Researcher: A phenylalanine on one strand of CpaE, a pilus assembly protein from Chloroflexota, sits where the starting design meets it, an 83-residue minibinder.

The target, possibly one domain of the protein: MIPLSLAQQLKSAGLIWRTNNYDFFAIPERGLDDRVFVLADMMAYTELVQGWPVVAFHGTAEWALDYILTSEVVWVPTEEQLRLALLEQLRAAGDEAEFSLEAGAEGYRLIIPGHGEPLFIAAPTAGEAYGQALLHLLRQP

The starting binder: SKKVKFFELIEEHDSILKDKDGNEVPVELYLFKDTDEDGKERLMIMIFDVEKGQEPAYPKIYDSPEEARKIFEELKKGNFILQ

Predicted structure:
Amino acid sequence: MIPLSLAQQLKSAGLIWRTNNYDFFAIPERGLDDRVFVLADMMAYTELVQGWPVVAFHGTAEWALDYILTSEVVWVPTEEQLRLALLEQLRAAGDEAEFSLEAGAEGYRLIIPGHGEPLFIAAPTAGEAYGQALLHLLRQP
Amino acid sequence: SKKVKFFELIEEHDSILKDKDGNEVPVELYLFKDTDEDGKERLMIMIFDVEKGQEPAYPKIYDSPEEARKIFEELKKGNFILQ
Repeated sequence: MIPLSLAQQLKSAGLIWRTNNYDFFAIPERGLDDRVFVLADMMAYTELVQGWPVVAFHGTAEWALDYILTSEVVWVPTEEQLRLALLEQLRAAGDEAEFSLEAGAEGYRLIIPGHGEPLFIAAPTAGEAYGQALLHLLRQP
Repeated sequence: SKKVKFFELIEEHDSILKDKDGNEVPVELYLFKDTDEDGKERLMIMIFDVEKGQEPAYPKIYDSPEEARKIFEELKKGNFILQ
């Protein structure tokens, strides 16, 4: 799982959480709390409550509706979710959506050849490599 | 309104399990607990196939934390057949 700090940077850079079952998320109270939660045994929707954008949660047993402001919740994407988001971002930039990922004794190296100059990312995990690359692309004008 | 309970991640571990055909399946294991103040702890185990990753292969909630932890230790050792 990627570090919460990377997930927060991705959100700040414009990564949008479209809620799905079994997604991981965080509700950081102090910004460095590594507590992670999962959407399980409930449904979640993005909606407005008194004009405020929220993620609203609906349980299956005896739940009343509850919600958290979208400004307060952070999606923690899986490796596959990050890979798909990276491919989507590359296509949106008009590039051929291609990259290579190399695994070695020291971790992973991601190479994106079609983004003007090649982009090189080294990370300890594949998810972090994808996340760092996605962050770079989201920060481009 | 009443707050919704969330399962909180308490442990993750990489493992290799076998499917019903005997093939080795690299997985990510996740152990969660309820975070609310209802007085009872439940644990949930999720198993993600690292190559398929879209939905967990084994999402199961246990009312016995001791049973869940015991099963999770066996999963870490690869002592489980994926269905």

Modeller: That is target F37, which binder F6, E8 and T35 touch. Binder F7 and L9 form backbone hydrogen bonds with neighbouring V38 and V36. Every structure and binding effect here is computed, not measured.

Researcher: Round 1 is V4->L and E51->F, both in loops. V4 rests on target M42, F57 and D66; E51 has no lasting contact. Weaker binding, or stronger?

Modeller: Stronger, the prediction says, so this becomes the parent. L4 moves to target I27 and F51 grazes E80 and R83. Removing a negative charge near E80 may help, but neither edit is tested alone.

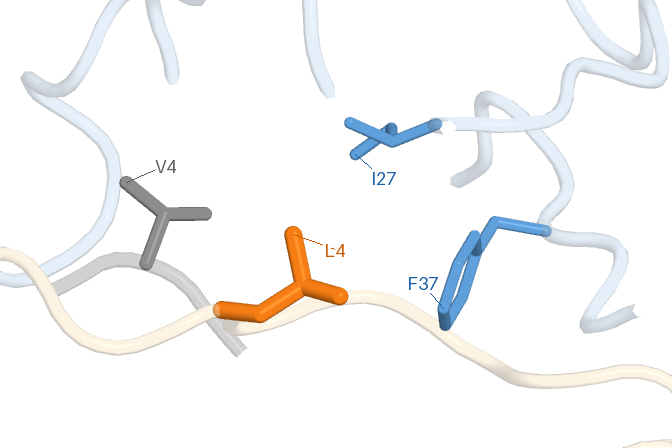
V4->L near target I27 and F37, with the old binder overlaid on the new pose, the old side chain gray, the new orange and target residues blue. These views use one predicted model apiece and draw its polar contacts as dashes; the text goes by what most predictions agree on, which may be fewer bonds.

Researcher: Round 2 is D34->V and Y58->N, at strand positions without steady target contact. Verdict?

Modeller: Predicted to be highly detrimental, with no reliable pose. Lost contacts cannot explain it; the binder's own fold may suffer.

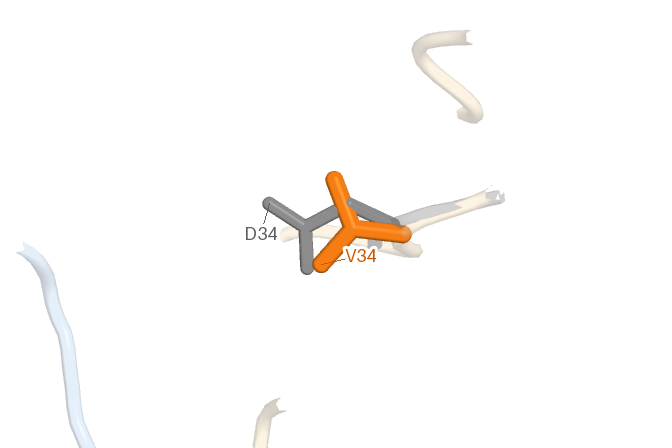
D34->V, with no target residue close enough to draw.

Researcher: Say we engineer in K5->M, E12->R and Y30->W for round 3. Loop residue K5 touches target W63. On the strands, E12 hydrogen-bonds to target M1's backbone and Y30 lies against M1 and F24. Gain or loss?

Modeller: A large predicted loss, and the binder cannot be placed confidently. Arginine may repel the target's amino terminus, or tryptophan may crowd F24.

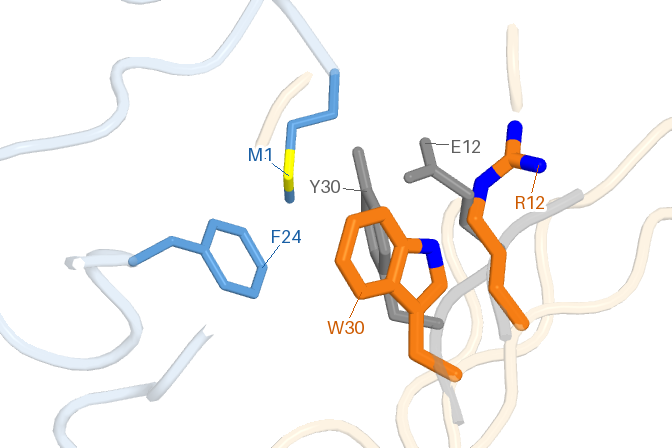
Y30->W and E12->R near target M1 and F24.

Researcher: Round 4 is M44->V and P56->F. Strand residue M44 touches target A40, and loop residue P56 touches Y22. Would I regret ordering it?

Modeller: Probably: predicted binding is far worse, with no dependable pose. Valine may be too short, or the loop may miss its proline.

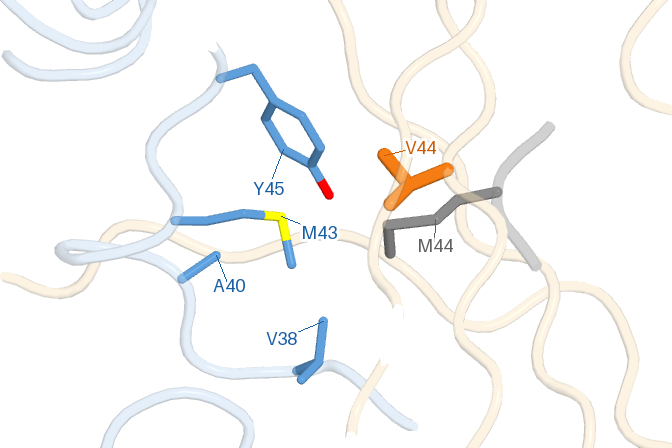
M44->V near target V38, A40, M43 and Y45.

Researcher: Round 5 is F7->M alone, in the loop whose backbone bonds to target V38. True or false: affinity rises?

Modeller: False; predicted affinity falls. The bond survives and binder M46 gains target F24, so the contacts leave the drop unexplained.

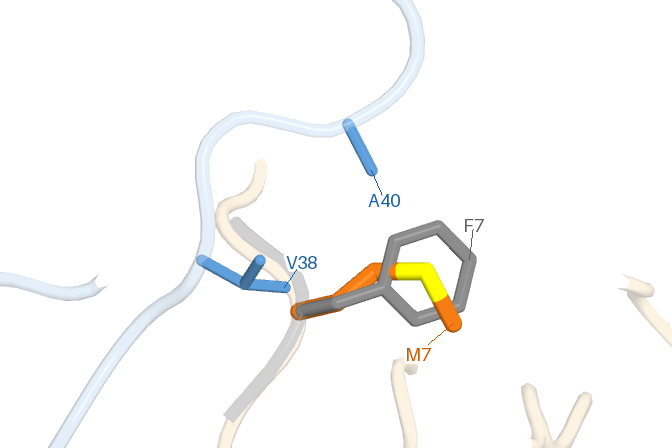
F7->M beside target V38 and A40.

Researcher: Round 6 pairs loop edits Q54->D and P56->F. Q54 leans on target L84, P56 on Y22. Weaker or stronger?

Modeller: Weaker, most likely. D54's backbone bonds to target E80, but their negative charges sit close, and F56 loses Y22. Either could outweigh binder K3's new backbone bonds to target W63 and L65.

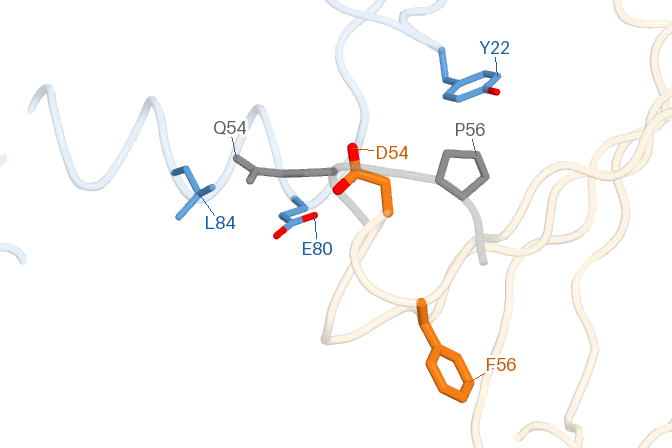
Q54->D and P56->F near target Y22, E80 and L84.

Researcher: Round 7 is F6->Y, Y30->R and E37->S. F6 nestles among target F25, F37, M42, F57 and I68. Y30 touches target M1 and F24, and loop residue E37 touches W63. Verdict?

Modeller: Very detrimental in the prediction, which yields no trustworthy pose. A hydroxyl in that oily pocket and a charge against F24 are both plausible causes.

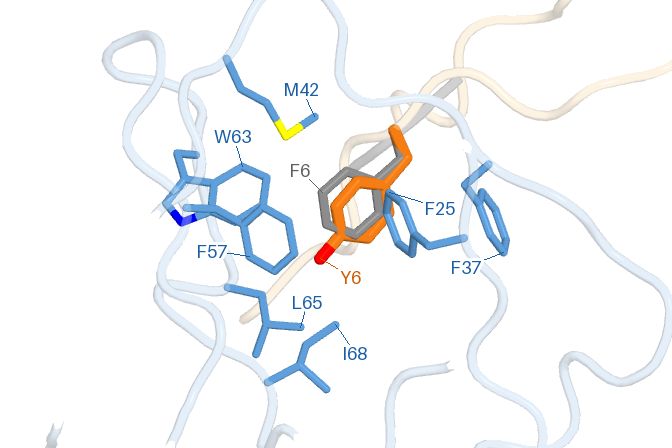
F6->Y among target F25, F37, M42, F57 and I68.

Researcher: Suppose round 8 introduces V50->P, in a loop that only brushes target E79, E80 and R83. Gain or loss?

Modeller: A predicted gain, giving a new parent. P50's backbone bonds to target R83 and binder K3's to W63, although some packing on target Y22, F24 and V38 goes. Proline may stiffen the loop in a useful shape.

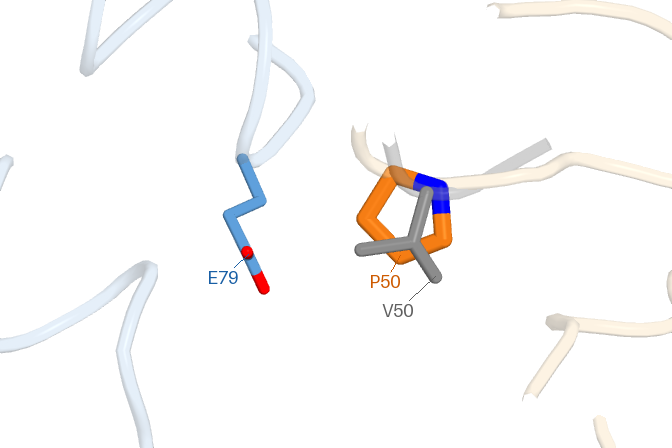
V50->P beside target E79.

Researcher: Round 9 is P50->M, replacing the residue bonded to target R83. Would I regret it?

Modeller: Probably; predicted binding gets much worse. M50 merely skims target E79 and E80, and the R83 and W63 backbone bonds disappear. That fits a role for proline's rigidity.

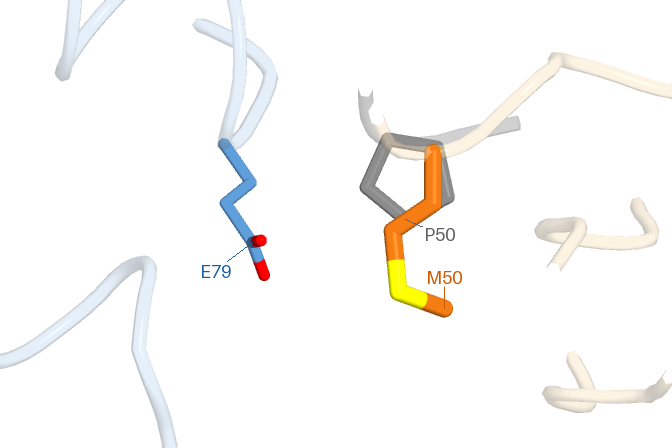
P50->M beside target E79.

Researcher: Round 10 is K3->L, E37->S and R42->V. K3's backbone bonds to target W63 and L65, E37 touches W63, and strand residue R42 forms a salt bridge with target D41. True or false: affinity improves?

Modeller: False; computed affinity drops sharply. L3 hardly reaches W63, while S37 and V42 lose steady contact. Any of these losses could matter.

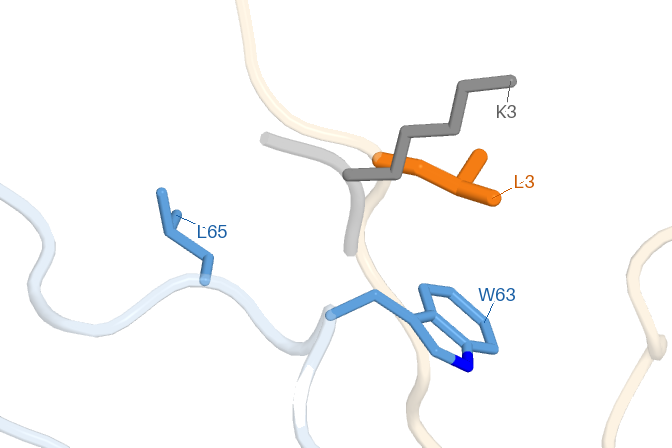
K3->L near target W63 and L65.

Researcher: Round 11 combines F7->M, E28->F and E55->L. F7 bonds to target V38, strand residue E28 sits near like-charged target E79, and loop residue E55 has no stable contact. Weaker or stronger?

Modeller: Stronger, as modelled, and all three edits enter the parent. F28 packs against E79, M7 keeps its bond and adds target A40, and L55 stays clear. Relieving repulsion is a likely reason. F7->M alone hurt an earlier parent, so it cannot simply take the credit.

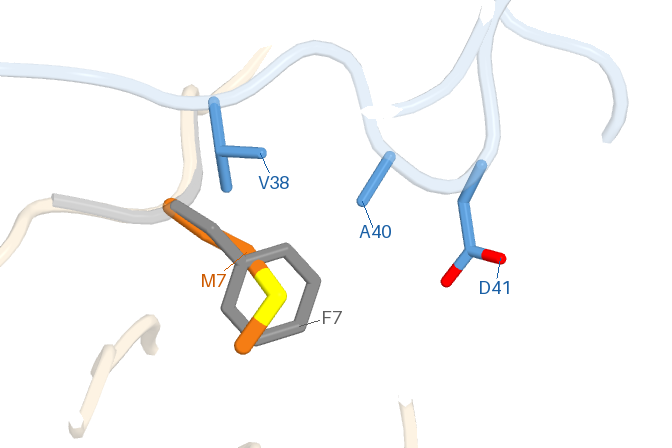
F7->M near target V38, A40 and D41.

Researcher: Round 12 is M7->F, E12->L and K52->R. M7 contacts target V38 and A40, E12 bonds to M1, and loop residue K52 grazes E80. Verdict?

Modeller: Strongly detrimental, by prediction. F7 and R52 keep the old contacts, but L12 loses M1. Leucine's side chain cannot hydrogen-bond, making it the leading suspect.

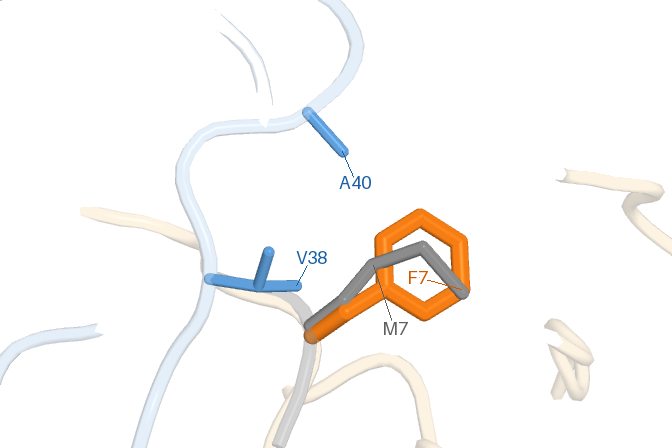
M7->F beside target V38 and A40.

Researcher: Say round 13 brings F48->S and G53->Y. Strand residue F48 lies against target F24 and T78; loop residue G53 brushes E80. Gain or loss?

Modeller: A heavy predicted loss. S48 loses both partners and Y53 adds nothing, while binder F51 loses its backbone bond to target R83. Serine is probably too small, and the loop may need glycine's flexibility.

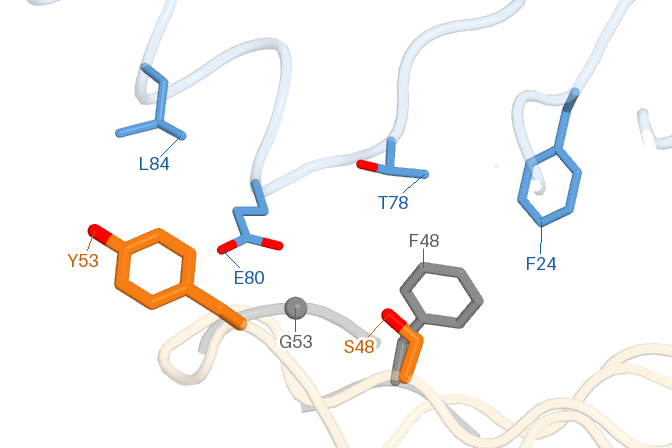
F48->S and G53->Y near target F24, T78, E80 and L84.

Researcher: Round 14 is L4->I, M7->L and P50->I. L4 now rests on target F57 and D66, M7 contacts V38 and A40, and P50 skims E79 and E80. Would I regret it?

Modeller: Probably, as predicted binding is far poorer. I4 adds target M42, L7 packs against V38 instead of A40, and I50 bonds to R83, but the salt bridge to D41 goes. Losing proline may matter again; the R83 bond is evidently not enough.

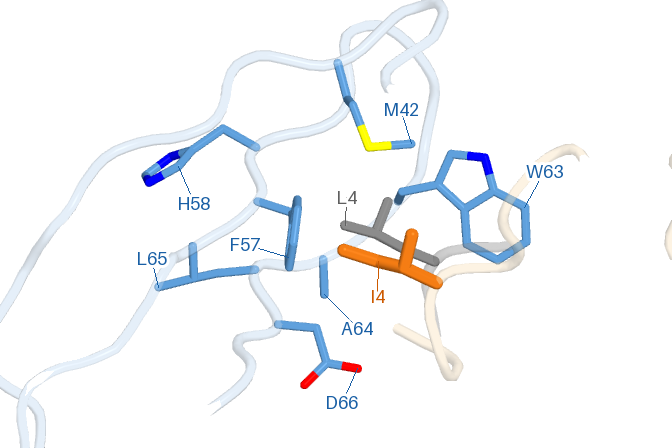
L4->I near target M42, F57 and D66.

Researcher: Round 15 has strand edits E8->G, L9->F and F48->L. E8 touches target F37 and forms a salt bridge with R35. L9 contacts target M1 and V36, and F48 contacts F24 and T78. True or false: affinity rises?

Modeller: False; expected affinity falls steeply. F9 and L48 keep their partners, but G8 loses the salt bridge and most of its packing. Glycine may also loosen the strand.

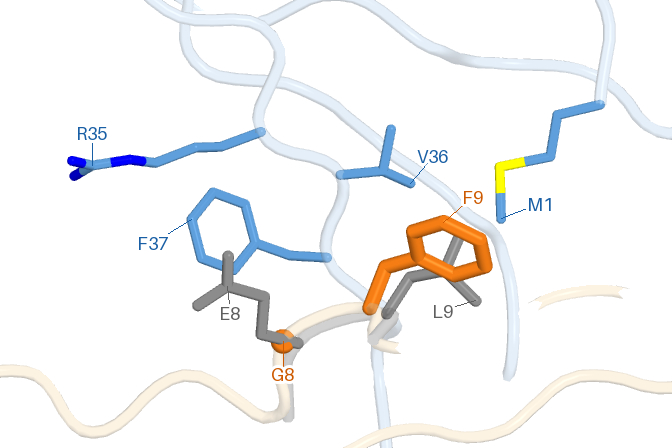
L9->F and E8->G near target M1, R35, V36 and F37.

Researcher: Round 16 is E8->Y, F28->V and P59->G. E8 pairs with target R35, F28 touches E79, and strand residue P59 touches Y22. Weaker or stronger?

Modeller: Much weaker, most likely. Y8 packs against target R35 and F37 without a salt bridge, V28 loses E79, and G59 scarcely reaches Y22. Lost charge pairing and smaller side chains may both contribute.

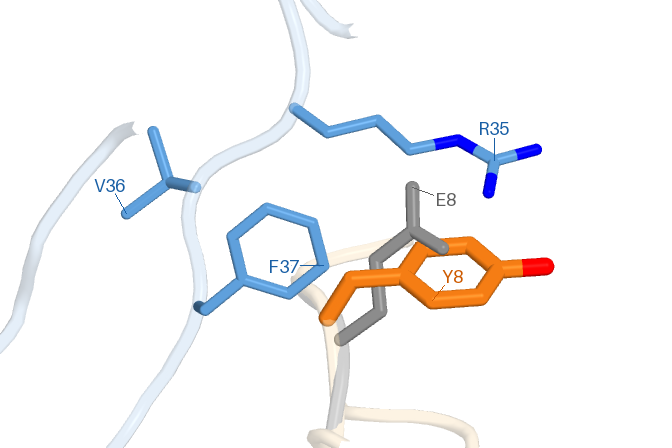
E8->Y near target R35, V36 and F37.

Researcher: Round 17 is Q54->N alone. Q54 now leans on target Y22. Verdict?

Modeller: Predicted to be severely detrimental. N54 only grazes Y22, the salt bridge to target D41 goes, and the R83 bond shifts from binder F51 to P50. One methylene less may be enough to unsettle the loop.

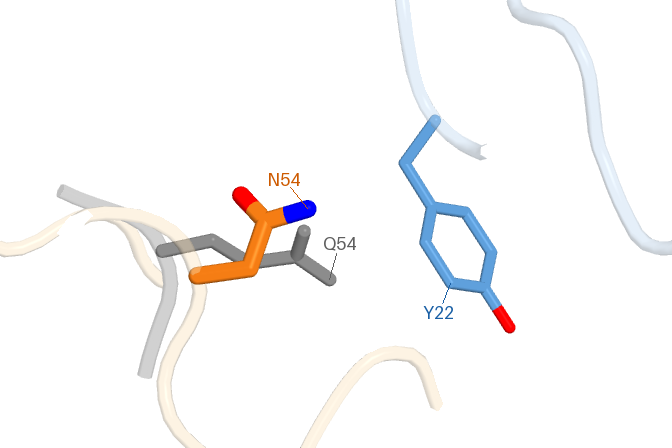
Q54->N beside target Y22.

Researcher: Which design comes out best?

Modeller: The round 11 parent, carrying V4->L, F7->M, E28->F, V50->P, E51->F and E55->L. It is predicted to bind far better than the start, with a confident interface.

Its sequence: SKKLKFMELIEEHDSILKDKDGNEVPVFLYLFKDTDEDGKERLMIMIFDPFKGQLPAYPKIYDSPEEARKIFEELKKGNFILQ

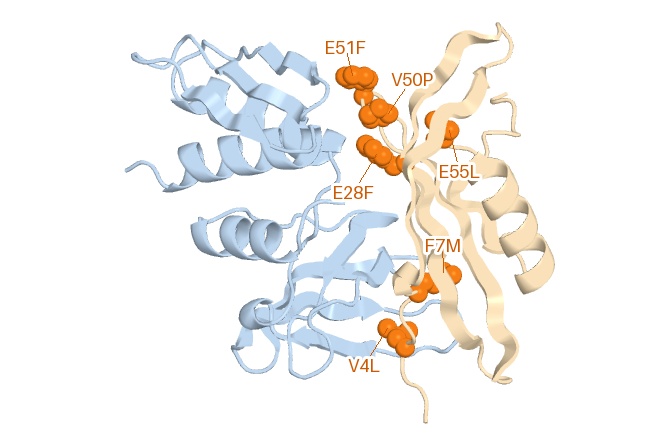
The final complex, with the target pale blue, the binder pale orange and side chains that differ from the start as orange spheres.

Researcher: What does this target want from a binder?

Modeller: The predictions favor backbone pairing from binder positions 7 and 9 to target V38 and V36, with F6 in the hydrophobic pocket around target F37 and L4 against F57. Binder Y30, F32, M44, M46, F48 and P59 supply bulky or nonpolar cover for target Y22, F24 and V38. Around that, binder E8 and R42 complement target R35 and D41, and E12 bonds to M1.

Most of these preferences are inferred from contacts and combined edits. Single edits support proline at binder position 50 and glutamine over asparagine at 54. The predictions suggest avoiding acidic side chains near target E79 and E80, smaller residues facing Y22 and F24, and edits that remove the salt bridges.